# Side-chain replacements in a minibinder against a Deefgea cupredoxin

Target, a cupredoxin family protein from Deefgea (possibly one domain of it): MLTKLSKLVLAFSGLVVSTCVWSSGSHHAHDPMGEPAKTTTRTISIRMSDTMRYTPNVIQIKRGEAVTLAFKNEGQLKHEAVLGQLDELKKHAELMKMHPDMEHDDPKSISAKAGETALMKWKFTKAGTFYIACLKPGHFEAGMRAQIVVK

Starting minibinder, 71 residues: QEFEIRSDRQRERLLAILRNEPEFRRGRDGSVEVTVERAGDRYRVRYRDRDGRPSPYARAFVALLRYLQDQ

The two are predicted to dock like this:
Amino acid sequence: MLTKLSKLVLAFSGLVVSTCVWSSGSHHAHDPMGEPAKTTTRTISIRMSDTMRYTPNVIQIKRGEAVTLAFKNEGQLKHEAVLGQLDELKKHAELMKMHPDMEHDDPKSISAKAGETALMKWKFTKAGTFYIACLKPGHFEAGMRAQIVVK
Amino acid sequence: QEFEIRSDRQRERLLAILRNEPEFRRGRDGSVEVTVERAGDRYRVRYRDRDGRPSPYARAFVALLRYLQDQ
């Protein structure tokens, strides 16, 4: 009886919980904007400039639409695009000023060197107003933001 | 242009940014020149582009300095 319980506890604690939590689709279901996409039906071109601007700076998306956001860096500075809610992006911009050597490695973030085009593929499952922003120190404060309006 | 930063913490944040962001380093390639000097109980930050003209680097740097000055 005790030996069977000990074996069940070992099997229960080691592998199943860790792997399920990390690969869980419920984590994506709680994202306030949607989820990463592998396939998309529309490409939206967005230019980034050394004037600290995205063009266009307002993007209309239908709820449930999966899009490719294609960020073209037309300037000489490295620029970023981070997808998020405005308050979240403000907090992240503070973090970048405290830890300027930090790198982004997630599907809501891209960076582009001079002349480079970088792609973000996202399915917008929730209606609302979201943002893209460059979080390099000073760029966000200079107004490098665009709205994403999902209806 | 000239800005004042009131705290050691904000000075440290600025210096860390300058160290890690190539667009704000001194250089031959059109980077802005930045000096940070102690002025009494404050830090005076002066920047200048190479030709005395506004540069694309200056817009972001001025915005950063205004933000740090207001903290």

The target's site combined nonpolar side chains (M52, L77, P100) and a stretch running from K136 to A142 with the charged helical residues E94 and K97. The binder faced it with two helices and nearby loops.

All structures and binding effects here are model predictions, and experiments might show something different. Each mutant was compared with the template, meaning the best design so far, initially the starting sequence.

## 1. I17→D

I17, in the binder's first helix, rested against the target's K97, P100 and P137. The predicted effect of aspartate was strongly negative, and the mutant had no reliable placement on the target. A short, charged side chain probably made a poor partner for the nonpolar proline rings.

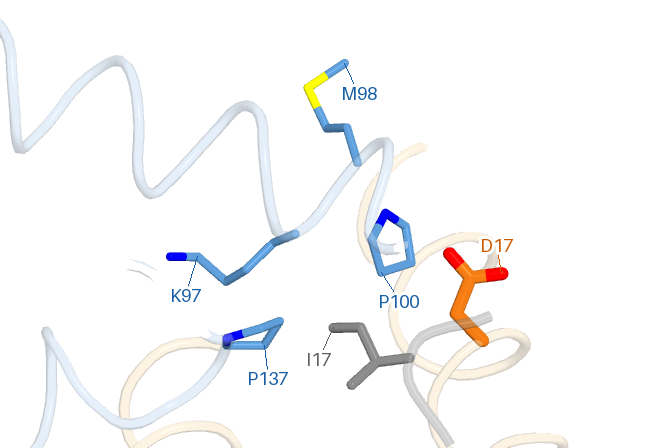
I17→D overlaid on the template's pose near target K97, P100 and P137, with the old side chain gray, the new one orange and target residues blue. These views use one predicted model apiece and draw its polar contacts as dashes; the discussion ignores those that don't recur across predictions.

## 2. A60→M

A60, in the second helix, touched the target's M52 and G138. With methionine the design ranked worse, and its binding mode was uncertain. The longer side chain may have lacked room in this template's arrangement.

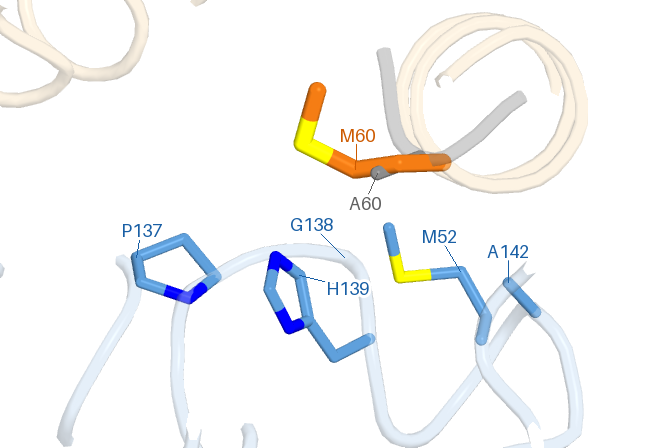
A60→M with target M52, G138 and H139.

## 3. I17→L/A58→Y/L64→A

I17 lay against the target's K97 and two prolines. In the second helix, L64 also touched K97, while A58 had no lasting target contact. The combination was predicted to be highly deleterious. No dependable pose emerged, and the loss could not be assigned to any one replacement.

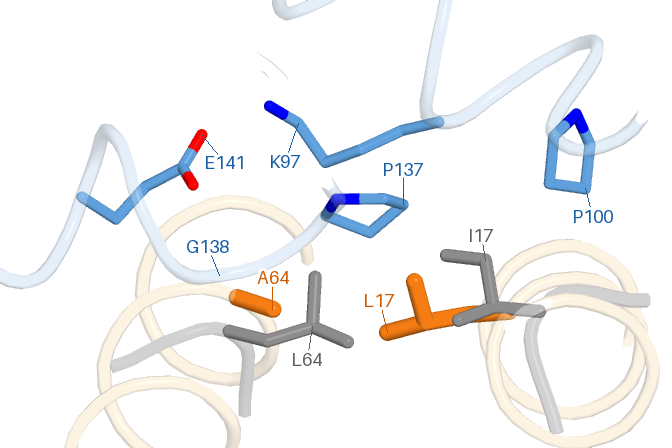
I17→L and L64→A overlaid on the template's pose near target K97, P137 and E141.

## 4. I17→F

Here an aromatic ring alone replaced the isoleucine beside the target's K97, P100 and P137. The mutant ranked far worse and could not be placed with confidence. Hydrophobicity was apparently not enough, and the position may require isoleucine's compact, branched shape.

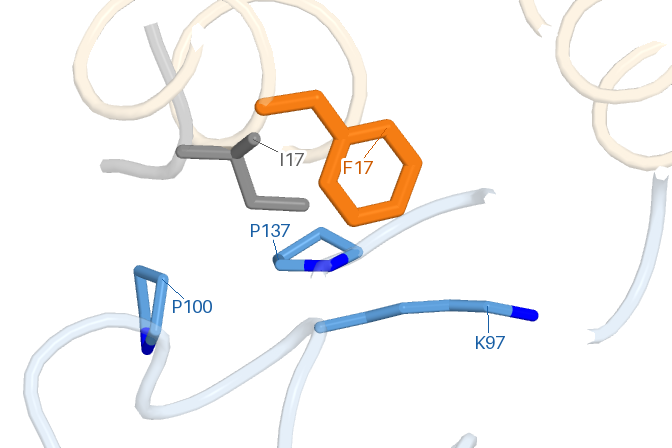
I17→F with target K97, P100 and P137.

## 5. A16→M/N20→Q/E21→D

A16 and N20, in the first helix, both met the target's P100. The loop residue E21 touched P137 and formed a salt bridge with K136. The predicted effect was strongly negative, leaving the pose unresolved. Two longer side chains might have crowded P100, but neither was tested separately from the shortened acid.

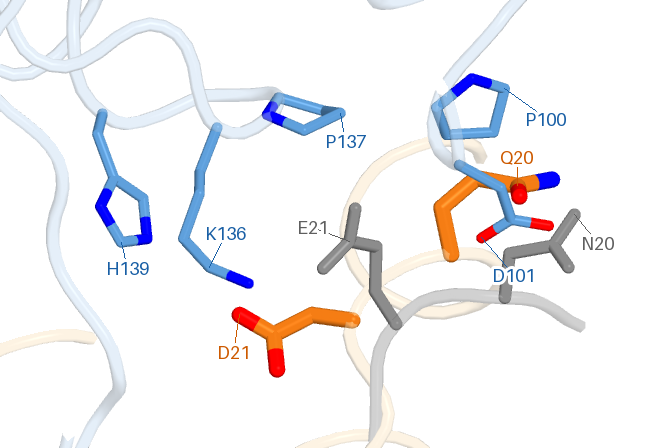
E21→D and N20→Q with target P100, K136 and P137.

## 6. E21→F/A63→I/Y67→R

E21 paired with the target's K136. In the second helix, A63 touched E141 and A142, while Y67 lay against E94, K97 and E141 and hydrogen-bonded to E94. This mutant ranked much worse, with no trustworthy pose. Added bulk at 21 or 63, or loss of the tyrosine ring, could each have contributed.

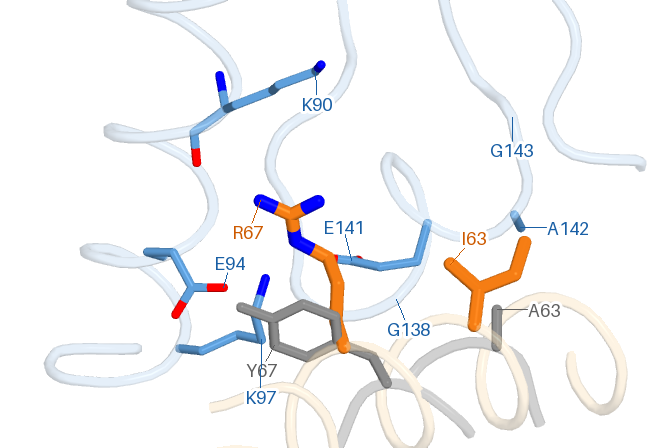
Y67→R and A63→I overlaid on the template's pose near target E94, K97, E141 and A142.

## 7. E23→R

The binder's loop residue E23 touched L77, hydrogen-bonded to H139 and formed a salt bridge with K136. Arginine was predicted to be strongly deleterious, and the docking became uncertain. Reversing the charge plausibly removed a hydrogen-bond acceptor for the histidine and brought a positive group near the lysine.

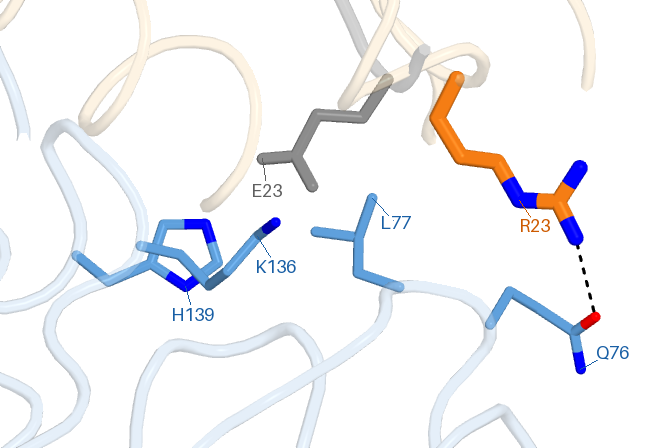
E23→R with target L77, K136 and H139.

## 8. N20→R

N20 sat against the target's P100. The predicted effect of arginine was negative, and no convincing pose was found. A long, charged side chain may fit this spot less well than a small amide.

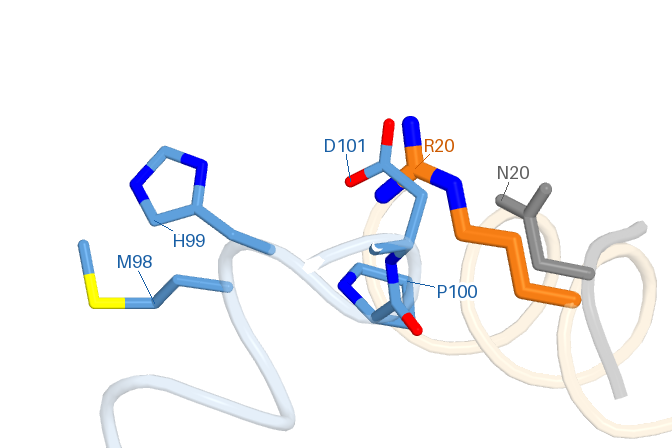
N20→R overlaid on the template's pose near target H99, P100 and D101.

## 9. E21→L/E23→K/L64→R

Both binder glutamates formed salt bridges with the target's K136, and L64 contacted K97. The mutant ranked far worse and lacked a well-defined placement. Removing two acids and adding two bases near target lysines probably created repulsion, consistent with E23→R, although the individual contributions remained unknown.

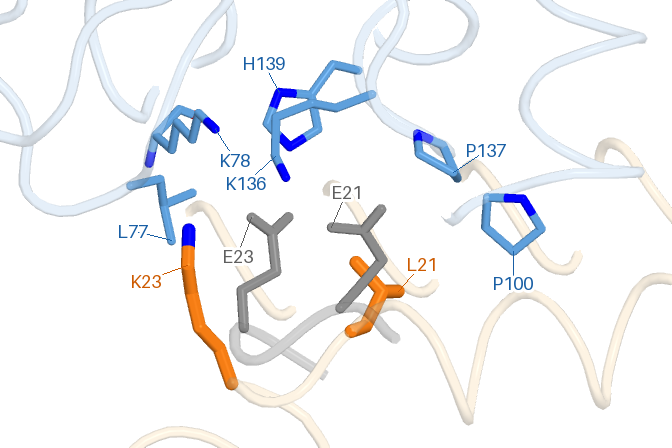
E23→K and E21→L overlaid on the template's pose near target L77, K136 and H139.

## 10. Y57→M

Y57, in the second helix, leaned on the target's L77. Methionine had a large negative predicted effect, and its contacts could not be established. A broad, rigid ring likely covered the leucine better than a flexible chain could.

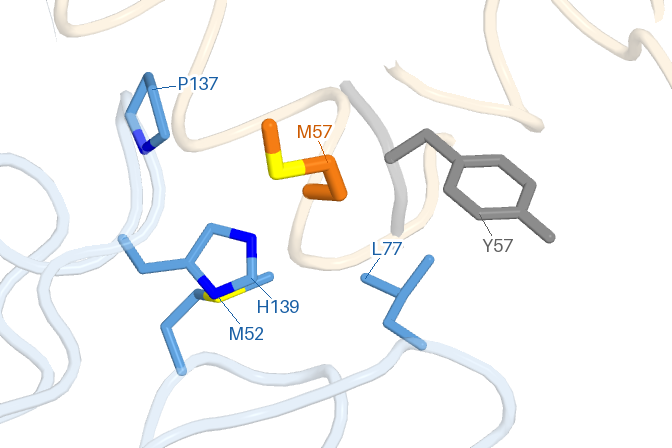
Y57→M overlaid on the template's pose near target M52, L77 and H139.

## 11. P56→E/A60→E/Y67→M

The binder's loop residue P56 touched the target's D50, A60 touched M52 and G138, and Y67 spanned E94, K97 and E141. Together the replacements were predicted to be very deleterious, with no reliable pose. Possible causes included an acid beside D50, a charge against nonpolar M52 and the missing aromatic ring.

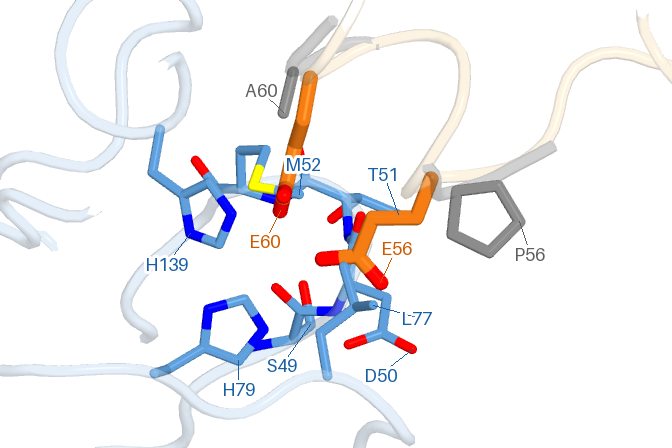
A60→E and P56→E overlaid on the template's pose near target D50, T51 and M52.

## 12. D29→R/E37→D/L64→A

Neither D29, in a binder loop, nor E37, in a strand, contacted the target consistently, whereas L64 reached K97. The design ranked worse and its placement was doubtful. Trimming the leucine may have left a gap in this arrangement, though the other replacements could have affected the binder's fold or charge.

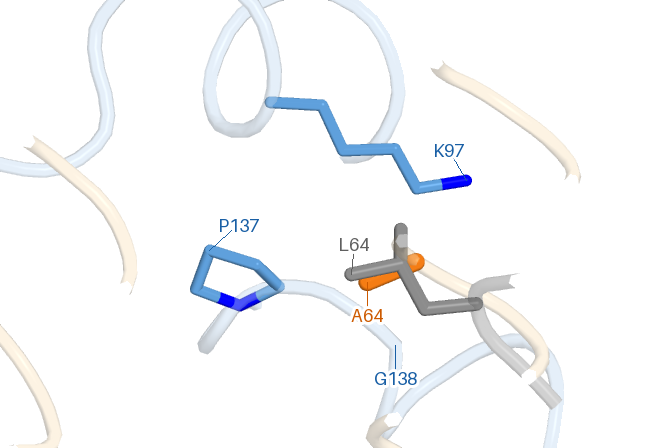
L64→A with target K97, P137 and G138.

## 13. E21→S/A60→M/L64→A

E21 contacted the target's K136 and P137, A60 lay on M52 and G138, and L64 met K97. The predicted effect was strongly positive, and this mutant became the template.

The binder shifted on the target. S21 gave up the salt bridge and hydrogen-bonded to the backbone of P137, M60 nestled against M52, and A64 met E141 and A142. Elsewhere, the binder's A16 gained contact with K97, and I17 with G138 and E141. P56 left D50, A63 left E141, and Y67 lost its hydrogen bond to E94.

A60→M had ranked worse alone, as had both earlier mutants containing L64→A. Smaller side chains at 21 and 64 may have let the binder settle into a position that accommodated methionine. Serine was never tested alone, so the credit belonged to the combination.

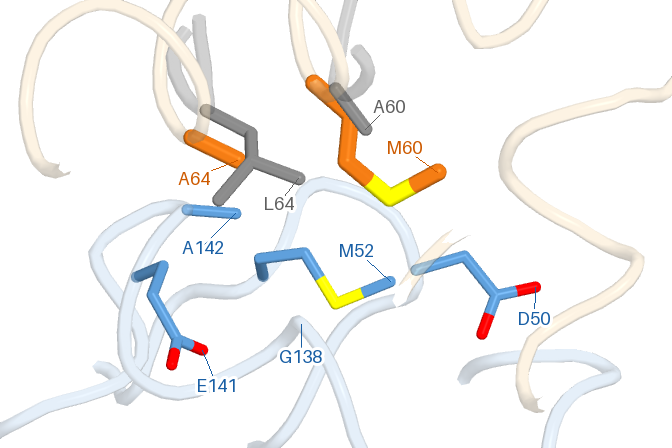
A60→M and L64→A, with the old binder overlaid on the new pose, near target M52, E141 and A142.

## 14. I17→L/E23→D/L68→S

In the new template, I17 touched the target's K97, G138 and E141, E23 touched L77 and hydrogen-bonded to H139, and L68 only grazed E141. The mutant ranked far worse, without a credible pose. Even conservative replacements can matter: leucine branches differently from isoleucine, and aspartate might fall short of H139. Neither could be separated from L68→S.

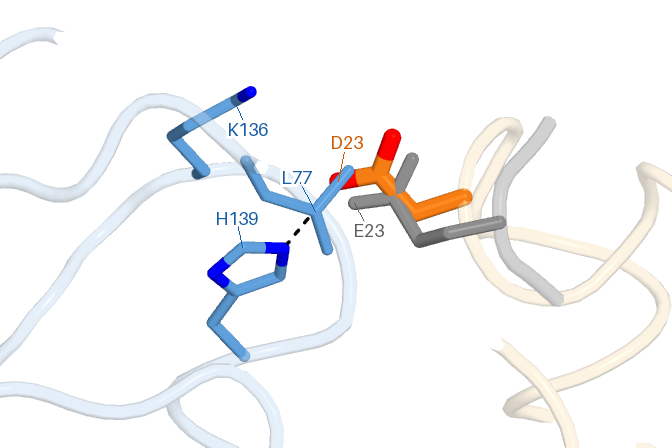
E23→D with target L77, K136 and H139.

## 15. A58→Y

A58, in the second helix, made no persistent contact with the target. Tyrosine was predicted to be highly beneficial, and the mutant became the template. Y58 also stayed off the target, but the binder's F24 gained contact with H139. The ring may have acted indirectly through the binder's own packing; the contacts did not fully explain so large a gain. Mutant 3 had included the same replacement, but with different partners and on a different template.

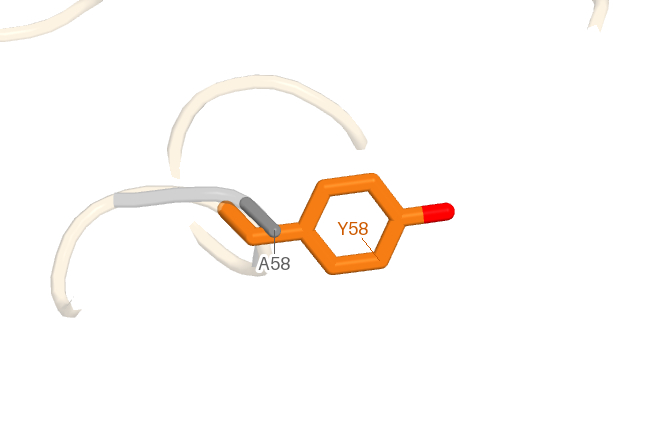
A58→Y, with no target residue close enough to be drawn.

## 16. R13→M

R13, in the first helix, lay against the target's E94 and formed a salt bridge with it, while also sitting near the like charge of K97. The predicted effect of methionine was strongly negative, so the template was kept. M13 only brushed E94 and K97. Losing the salt bridge and its packing probably outweighed any relief from repulsion.

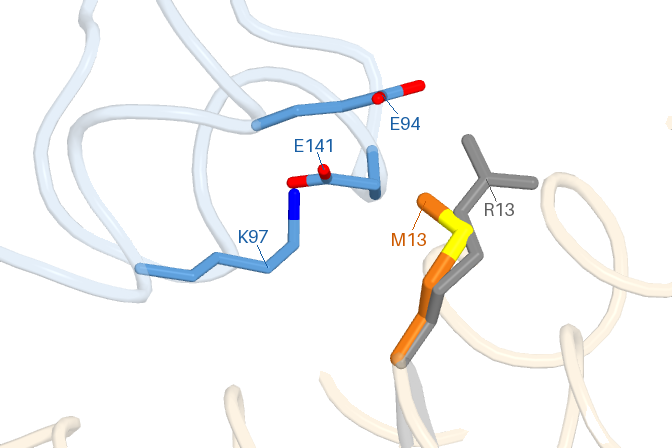
R13→M, with the old binder overlaid on the new pose, near target E94, K97 and E141.

## What the predictions favor

The best design was mutant 15, carrying E21→S/A58→Y/A60→M/L64→A. It ranked far better than the start and had a confidently predicted interface.

Final sequence: QEFEIRSDRQRERLLAILRNSPEFRRGRDGSVEVTVERAGDRYRVRYRDRDGRPSPYYRMFVAALRYLQDQ

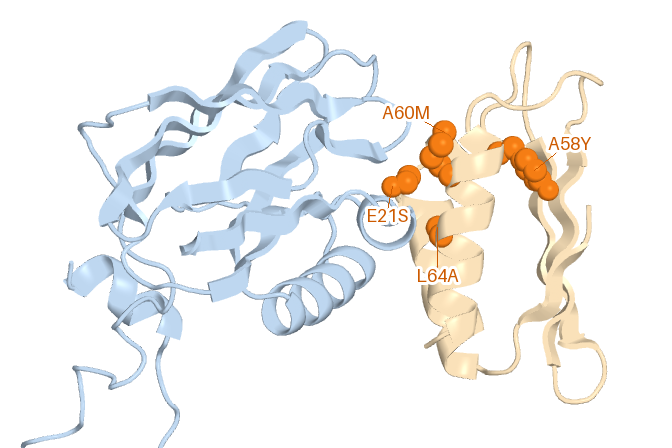
The final complex, with the target pale blue, the binder pale orange and side chains that differ from the start as orange spheres.

On the first helix, the predictions favored arginine at binder position 13 for the target's E94, and isoleucine at 17 against K97, P137, G138 and E141. A small amide suited position 20, where N20 touched both prolines and hydrogen-bonded to the K97 backbone. In the following loop, S21 bonded to the P137 backbone, E23 bonded to H139, and F24 covered M52, G138 and H139.

On the second helix, they favored tyrosine at 57 against L77 and, away from the interface, at 58. Methionine at 60, against T51 and M52, was favored only alongside the small S21 and A64. A63 and A64 sat close to A142, while Y67 covered F140 and E141, although 63 and 67 were varied only in combinations.

The predictions argued against an acid or aromatic ring at 17, a positive charge at 20 or 23, and giving up R13 or Y57 for methionine.